# Mutating a minibinder against a pyridoxamine 5'-phosphate oxidase family protein

The target was a pyridoxamine 5'-phosphate oxidase family protein from Anaerolineae.

Target sequence: MGESLTKMRRKDREITNKDWIIALLNRADYGVLATCKDGQVFTVARNFVYDAEKHAVYFHGARQGRTFEQAEAGTKANLNVSEIGEWLLAKRAMNFGVTYKGVVIFGTLSVVDDVAEAKRGLQLLMDKHFPNLRPNADYEAITDNDLKVTAVIRMDIDSWSGKEKKD

Starting binder sequence: NDDRRAMISPVKLMDALSFDDDDDNDDAMLDYFDSMLDKYGDDLSSASLRAAQSLRRAVERRRRRRRRRR

The predicted pose of the binder on its target:
Amino acid sequence: MGESLTKMRRKDREITNKDWIIALLNRADYGVLATCKDGQVFTVARNFVYDAEKHAVYFHGARQGRTFEQAEAGTKANLNVSEIGEWLLAKRAMNFGVTYKGVVIFGTLSVVDDVAEAKRGLQLLMDKHFPNLRPNADYEAITDNDLKVTAVIRMDIDSWSGKEKKD
Amino acid sequence: NDDRRAMISPVKLMDALSFDDDDDNDDAMLDYFDSMLDKYGDDLSSASLRAAQSLRRAVERRRRRRRRRR
């Protein structure tokens, strides 16, 4: 079961190159985070940032609600990040297609309780999503009180895989 | 120059981008951005002012969509 989580039916489309995967994660603004509780799957769109130093993904969110509770519980999760490229038209509709790139990540959620790590995670999110803004120049530097109103959630990466369909 | 310029909260900036399926903080977010723009708009950096204006509009559109669904 676990050993086949990233197994791909179309192996000619599989990407295992780390630099390719990281590049996609760095340019993508959001992904779909999937969790499961009592047999029920939940999905939510989330802004995220990949951290190569920790080999982890950081999210932010409310200090309440389903995602927060599942992170407190250390729940297994899946993050899917997809890009569509070009629509490929053909004379026959069955031959219509699309180029695409995608990354799937399987990991484990936790709430970041360490203040220094939480500030770093939130700063990474700010740098990715607001690359033209600087702390103490354009917005207040992150404070300990900011961490009381928002959670920083980490996904430790258990495995990942890329997928690409070229023209 | 004294460095007491009003500045936007980083949490508010991130929350304005969020996909909040279960969290309804739009009224509080709009109040925050309206207050920052009304009281401190001339004191924000040019980049910060543009961001606040753009994100305020995005939060307002998000609130409209959520109210239609209720």

All structures and binding effects here were computed, so experiments might tell a different story.

## p.Ser48Thr

Flagging p.Ser48Thr: predicted to be looser than the starting design. In binder helix 3, both serine and threonine rested against target Asp138 and hydrogen-bonded to its backbone. Binder Met7 even picked up contact with Asp138, so the contacts did not explain the setback.

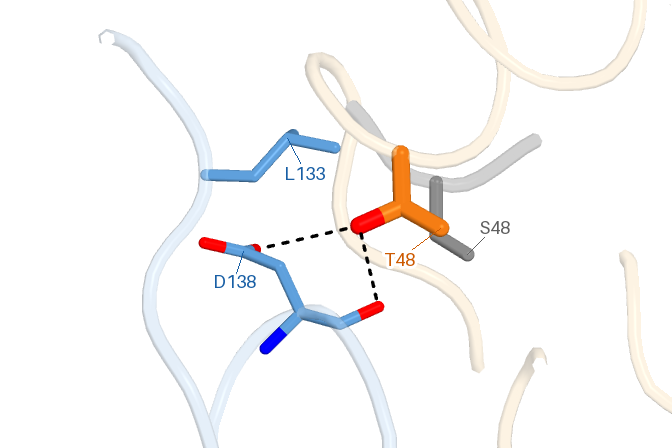
Close-up of p.Ser48Thr, with the old side chain gray, the new one orange, and target Leu133 and Asp138 blue. These views use one predicted model apiece and draw its polar contacts as dashes; the description keeps to bonds found in a majority of the models.

## p.Ile8Glu

The p.Ile8Glu mutant was expected to show far weaker binding than the starting design. Binder Ile8, in the loop before helix 1, had made a backbone-to-backbone hydrogen bond with target Glu140. With glutamate, no reliable bound structure emerged. Placing a negative charge near acidic target Asp138 and Glu140 may have disrupted the pairing.

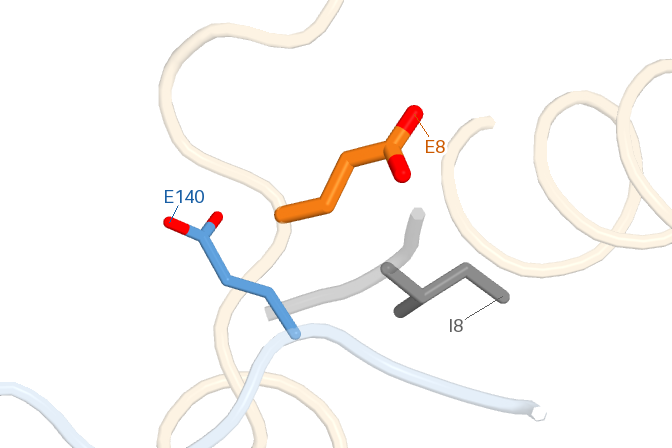
The p.Ile8Glu site beside target Glu140.

## p.Ile8Leu

The modelled interaction made by the p.Ile8Leu mutant gained strength over the starting design. Leucine kept the backbone pairing with target Glu140 and extended it to Asp138. Elsewhere, binder Met7, Asp20 and Ala51 gained contact with target Asp138, Arg46 and Leu133, respectively. Leucine is hydrophobic without isoleucine's branch next to the backbone, which perhaps let the loop settle more closely. This mutant became the current lead.

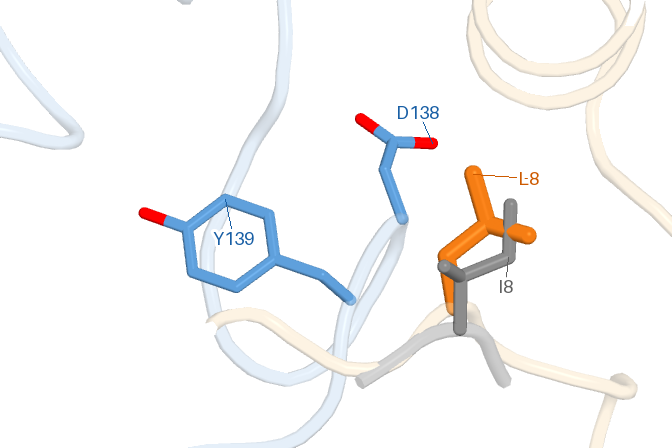
The p.Ile8Leu site with target Asp138 and Tyr139.

## p.Asp15Glu + p.Leu17Phe + p.Ser45Asn + p.Ser48Ala

Predicted outcome of p.Asp15Glu + p.Leu17Phe + p.Ser45Asn + p.Ser48Ala: a complex much less stable than the current lead's. Binder Glu15 lost aspartate's hydrogen bond to target His60, and binder Ala48 lacked the hydroxyl that had bonded to the target Asp138 backbone. Binder Asn45 still bonded to Asp138, while the larger Phe17 added contact with target Asp29 and Asn47. The lost polar contacts may have mattered, but no mutation was isolated.

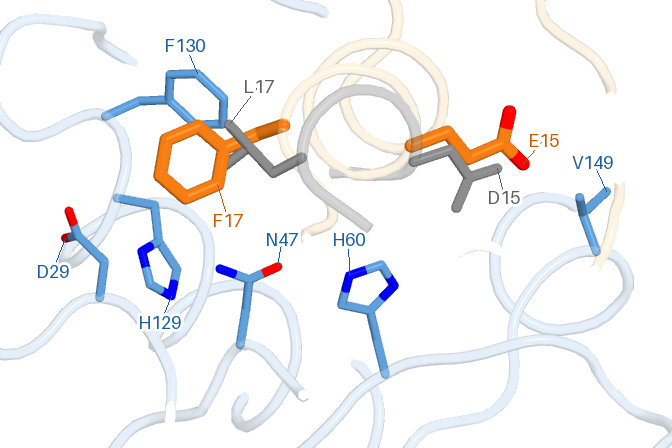
Mutations p.Leu17Phe + p.Asp15Glu with target Asp29, Asn47, His60, His129, Phe130 and Val149.

## p.Met7Lys

Flagging p.Met7Lys: predicted to be about as tight as the current lead. Binder Met7 had lain along the target loop from Asn136 to Glu140. Lysine, also long and flexible, covered the same stretch and added a hydrogen bond to the Asn136 backbone. That bond brought no clear benefit, and the lead stayed as it was.

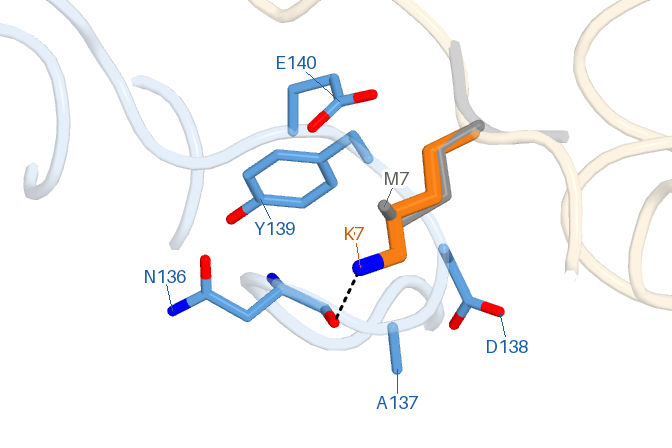
The p.Met7Lys site along target Asn136 through Glu140.

## p.Val11His + p.Leu13Tyr + p.Met14Thr + p.Ser48Tyr

The p.Val11His + p.Leu13Tyr + p.Met14Thr + p.Ser48Tyr mutant was expected to bind far more weakly than the current lead. It could not be placed with confidence. In the lead's helix 1, Val11 had touched target Asp146 and Thr150, while binder Leu13 and Met14 shared target Met126 and Phe130. Reshaping this nonpolar face plausibly spoiled the fit, although replacing hydrogen-bonding binder Ser48 could also have contributed.

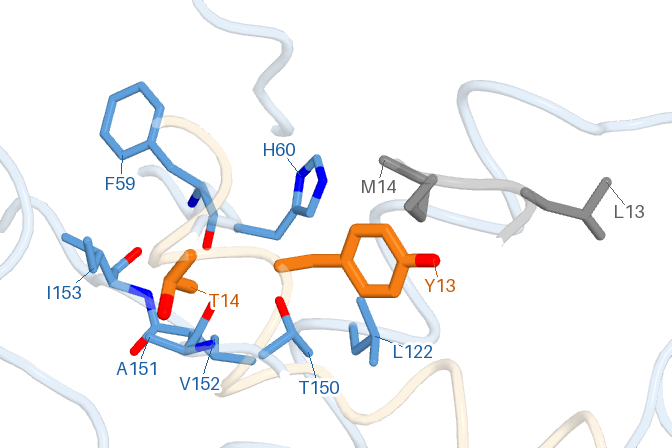
Mutations p.Met14Thr + p.Leu13Tyr laid onto the earlier pose, with target residues including Phe59, His60, Leu122 and Thr150.

## p.Val11Tyr + p.Leu17Tyr + p.Phe19Pro + p.Leu55Gln

The computed interaction made by p.Val11Tyr + p.Leu17Tyr + p.Phe19Pro + p.Leu55Gln lost a great deal of strength against the current lead. Its bound arrangement was uncertain. Previously, binder Leu17 and Leu55 had converged on target Phe130 from helices 1 and 3, and binder Phe19 had met target Tyr30, Ala45 and Asn47. Bulky tyrosines, a backbone-restricting proline or a polar glutamine could each have disturbed the interface.

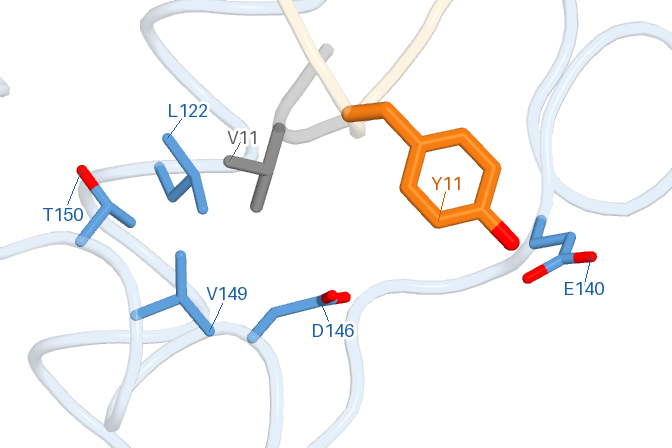
Mutation p.Val11Tyr overlaid on the earlier pose, with target Leu122, Glu140, Asp146, Val149 and Thr150.

## p.Met7His + p.Asp20Gln + p.Ser45Tyr + p.Leu55Ile

Modelled outcome of p.Met7His + p.Asp20Gln + p.Ser45Tyr + p.Leu55Ile: strong destabilization relative to the current lead. Binder His7 only grazed target Glu140, neutral Gln20 gave up the salt bridge to target Arg46, and binder Tyr45 lost the hydrogen bond to target Asp138. Binder Ile55 still met target Phe130. The losses in the binder's loops seemed the likelier cause, though their shares could not be separated.

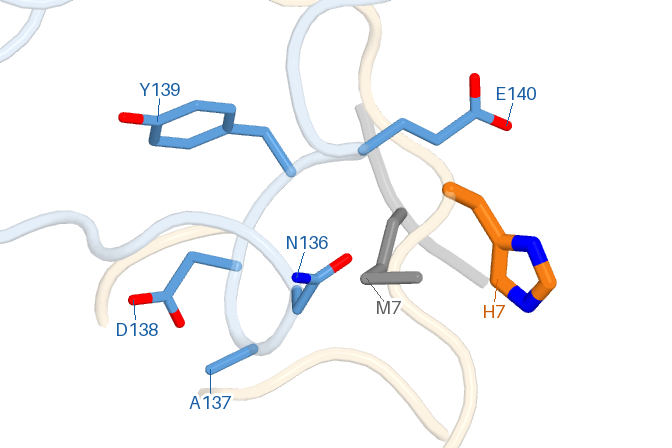
The p.Met7His site with target Asn136 through Glu140.

## p.Val11Ile + p.Leu13Tyr + p.Asp15Glu + p.Phe19Leu

Flagging p.Val11Ile + p.Leu13Tyr + p.Asp15Glu + p.Phe19Leu: predicted to be far looser than the current lead. Binder Ile11 and Tyr13 kept their predecessors' partners, but Glu15 again lacked the hydrogen bond to target His60. Binder positions 19 and 51 also lost contact with target Asn47 and Leu133, respectively. Glutamate's extra length and tyrosine's bulk in a hydrophobic patch were both possible causes.

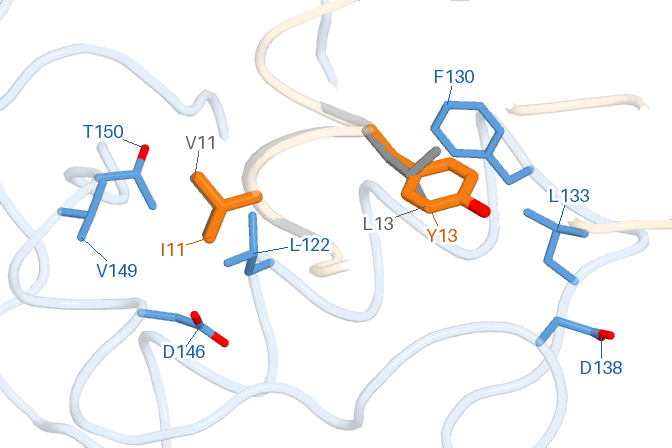
Mutations p.Leu13Tyr + p.Val11Ile with target residues including Phe130, Leu133, Asp146 and Thr150.

## p.Met7Lys + p.Asp22Glu + p.Asp43Arg + p.Ala51Thr

The p.Met7Lys + p.Asp22Glu + p.Asp43Arg + p.Ala51Thr mutant was expected to show stronger binding than the current lead. Binder Lys7 again bonded to the target Asn136 backbone. In binder helix 3, Thr51 reached target Phe130 as well as Leu133, and binder Ser48 moved its hydrogen bond from the backbone of target Asp138 to its side chain. Binder Glu22 merely brushed target Arg46, Arg66 and Thr67, and Arg43 in binder helix 2 made no lasting contact.

Threonine's extra packing was a plausible contributor, since p.Met7Lys alone had been neutral, but charge changes or a joint effect could not be excluded. All four mutations joined p.Ile8Leu in the new lead.

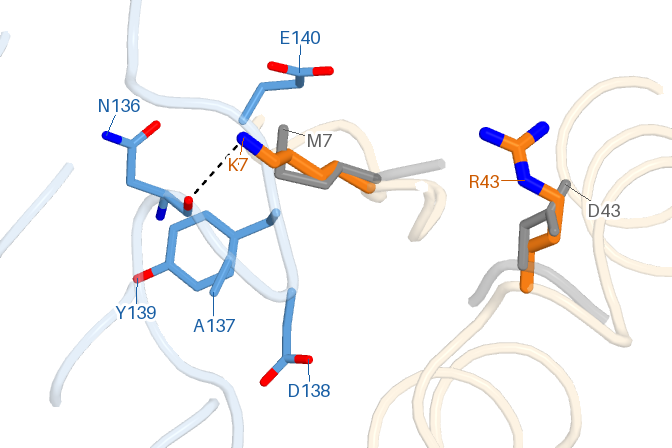
Mutations p.Met7Lys + p.Asp43Arg, with target Asn136 through Glu140 drawn.

## p.Phe19Leu

The predicted interaction made by p.Phe19Leu roughly kept the strength of the current lead. In the binder loop after helix 1, leucine preserved phenylalanine's contact with target Tyr30 and added Ala45. An aromatic ring thus seemed unnecessary for this nonpolar contact, but the mutation was not carried forward.

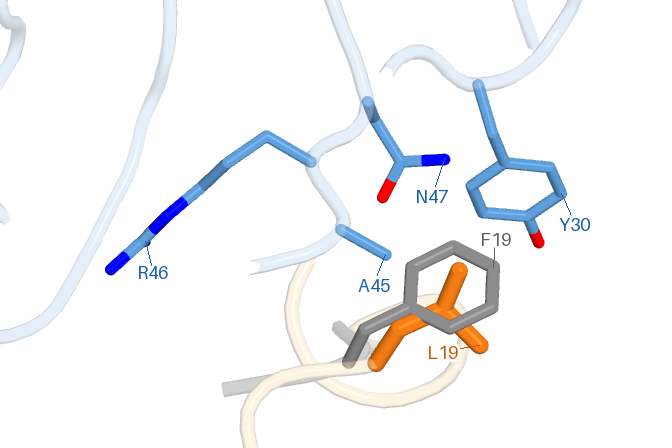
The p.Phe19Leu site with target Tyr30, Ala45, Arg46 and Asn47.

## p.Asp15Trp

Computed outcome of p.Asp15Trp: a complex about as stable as the current lead's. Binder helix 1 traded aspartate's hydrogen bond to target His60 for tryptophan packing against His60, Gly61, Ala62 and Thr150. The broad ring may have compensated for the missing bond, whereas glutamate had made only glancing contact here. The lead kept Asp15.

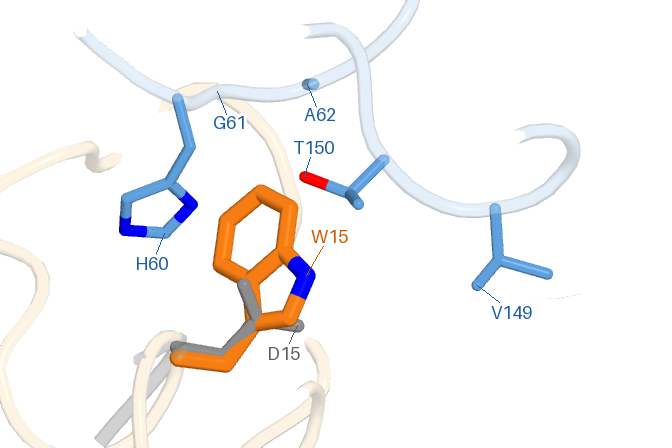
The p.Asp15Trp site with target His60, Gly61, Ala62, Val149 and Thr150.

## p.Pro10His + p.Leu13Met + p.Ser18Leu + p.Ser45Tyr

Flagging p.Pro10His + p.Leu13Met + p.Ser18Leu + p.Ser45Tyr: modelled as much looser than the current lead. No dependable complex emerged. Binder Pro10 had nestled among target Met126, Tyr139, Glu140 and Ile142, and binder Ser45 had bonded to target Asp138. Proline's compact ring suits the start of a helix, so losing it may have hurt both shape and packing, but the accompanying mutations left the cause open.

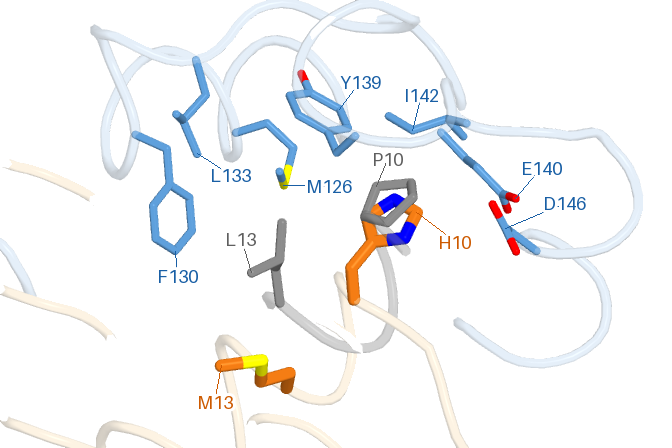
Mutations p.Pro10His + p.Leu13Met with target residues including Met126, Phe130, Tyr139 and Ile142.

## p.Leu8Asn

The p.Leu8Asn mutant was expected to show far weaker binding than the current lead. Binder Leu8 had paired with the backbone of target Asp138 and Glu140, whereas asparagine left the binder without a convincing placement. Since asparagine is neutral, charge repulsion could not explain both this result and p.Ile8Glu. More likely, a hydrophobic side chain helped hold the loop in position for backbone pairing.

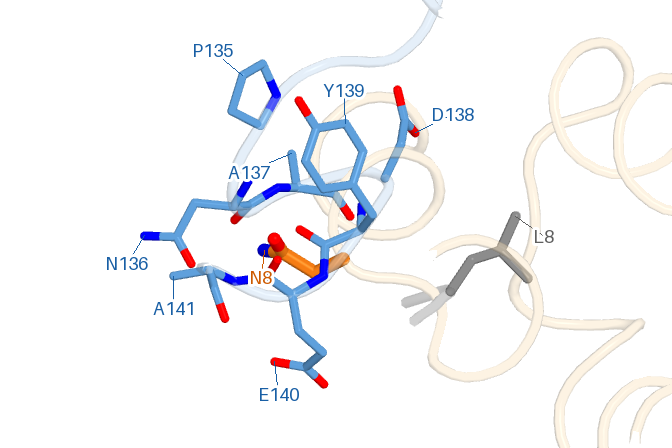
Mutation p.Leu8Asn laid onto the earlier pose, beside target Pro135 through Ala141.

## p.Met14Leu

The modelled interaction made by p.Met14Leu held about the strength of the current lead. In binder helix 1, leucine retained the backbone hydrogen bond to target His60 and the packing against His60, Leu125 and Met126. Contact with target Phe130 disappeared, as did binder Asp15's bond to His60. A similarly sized hydrophobic residue apparently sufficed, though the lead kept Met14.

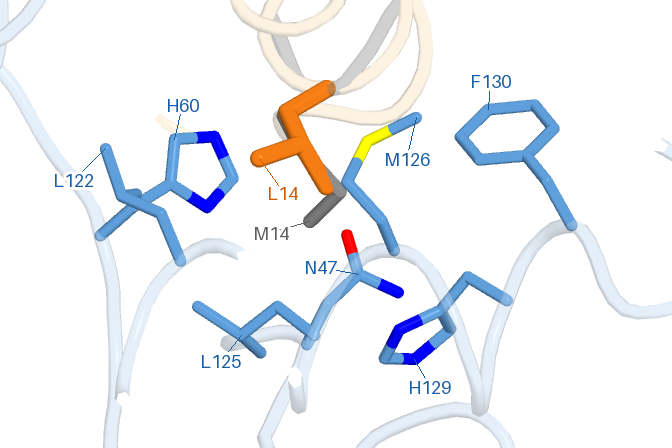
The p.Met14Leu site with target residues including His60, Leu125, Met126 and Phe130.

## p.Val11Ile

Predicted outcome of p.Val11Ile: stability essentially unchanged from the current lead. Both branched side chains reached from binder helix 1 to target Asp146 and Thr150, so the extra carbon found no new partner, and valine stayed. Together with the neutral p.Phe19Leu result, this suggested that the earlier mutant containing both had suffered from p.Leu13Tyr, p.Asp15Glu or a combined effect.

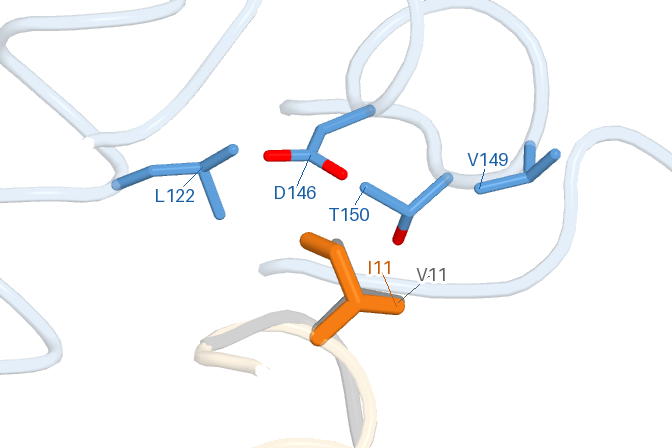
The p.Val11Ile site with target Leu122, Asp146, Val149 and Thr150.

## p.Asp2Val

Flagging p.Asp2Val: practically indistinguishable from the current lead in predicted binding. Neither residue engaged the target consistently from the binder's N-terminal loop, which probably explained why removing the charge mattered so little. Binder Leu17 gained contact with target Asn47 without evident benefit, and the mutation was not kept.

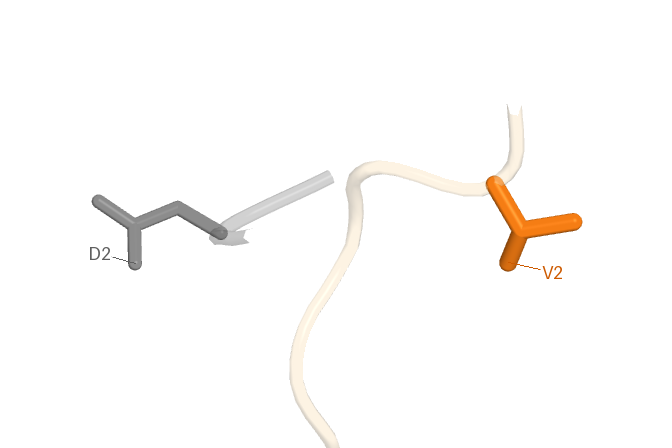
The p.Asp2Val site, with the old binder laid onto the new pose and no target residue near enough to draw.

## p.Ala6Gly + p.Leu17Glu + p.Ser18Tyr + p.Phe19Ala

The p.Ala6Gly + p.Leu17Glu + p.Ser18Tyr + p.Phe19Ala mutant was expected to bind much more weakly than the current lead. Its position on the target could not be trusted. Binder Ala6 and Ser18 had been peripheral, but Leu17 had covered target His129 and Phe130, and binder Phe19 had met target Tyr30. Introducing a charge and trimming a large side chain at these aromatic contacts were plausible causes, neither tested alone.

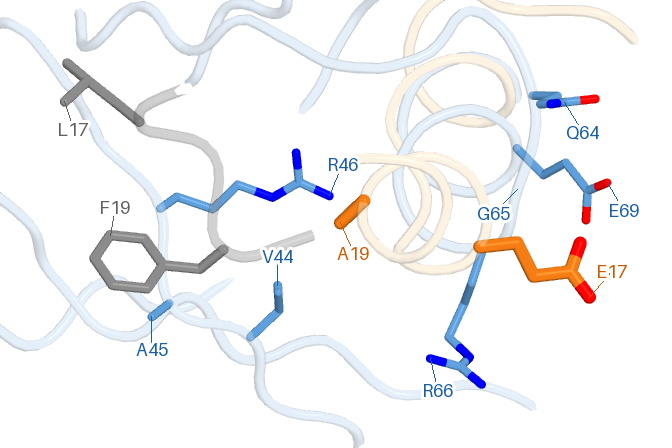
Mutations p.Phe19Ala + p.Leu17Glu overlaid on the earlier pose, with target residues including Val44, Ala45, Arg46 and Arg66.

## p.Arg69Ala

The computed interaction made by p.Arg69Ala stayed near the strength of the current lead. At the far end of binder helix 3, neither arginine nor alanine had a persistent target partner, so there was presumably little to gain or lose. The lead kept Arg69.

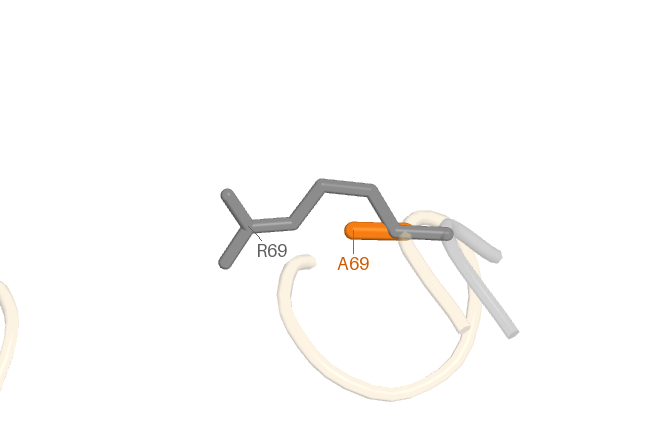
The p.Arg69Ala site, with no target residue close enough to show.

## The final design and what this target wants

The best design carried p.Met7Lys + p.Ile8Leu + p.Asp22Glu + p.Asp43Arg + p.Ala51Thr. It was predicted to bind better than the start, with a confidently modelled interface.

Final binder sequence: NDDRRAKLSPVKLMDALSFDDEDDNDDAMLDYFDSMLDKYGDRLSSASLRTAQSLRRAVERRRRRRRRRR

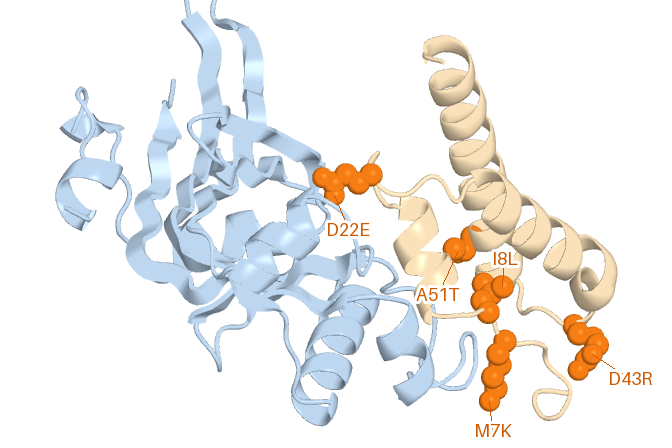
The whole final complex, with the target pale blue, the binder pale orange and side chains that differ from the start as orange spheres.

The predictions favored a binder loop paired with the backbone of target Asp138 and Glu140. Leucine at binder position 8 was the only single mutation that helped, and a long, flexible methionine or lysine suited position 7.

They also favored a hydrophobic face of binder Pro10, Leu13, Met14 and Leu17 over the region around target Met126, Phe130 and Tyr139, joined by binder Thr51 and Leu55. Binder position 11 accepted valine or isoleucine, 14 methionine or leucine, and 19 phenylalanine or leucine. Around that face, the favored design kept small hydrogen-bonding serines at 45 and 48 for target Asp138, and an aspartate at 20 for target Arg46. Binder position 15 could meet target His60 with either aspartate or tryptophan.

The predictions argued most directly against glutamate or asparagine at binder position 8. With less certainty, because these came only in combinations, they also disfavored bulky or polar replacements on the hydrophobic face, glutamate at 15, and tyrosine at 45 or 48.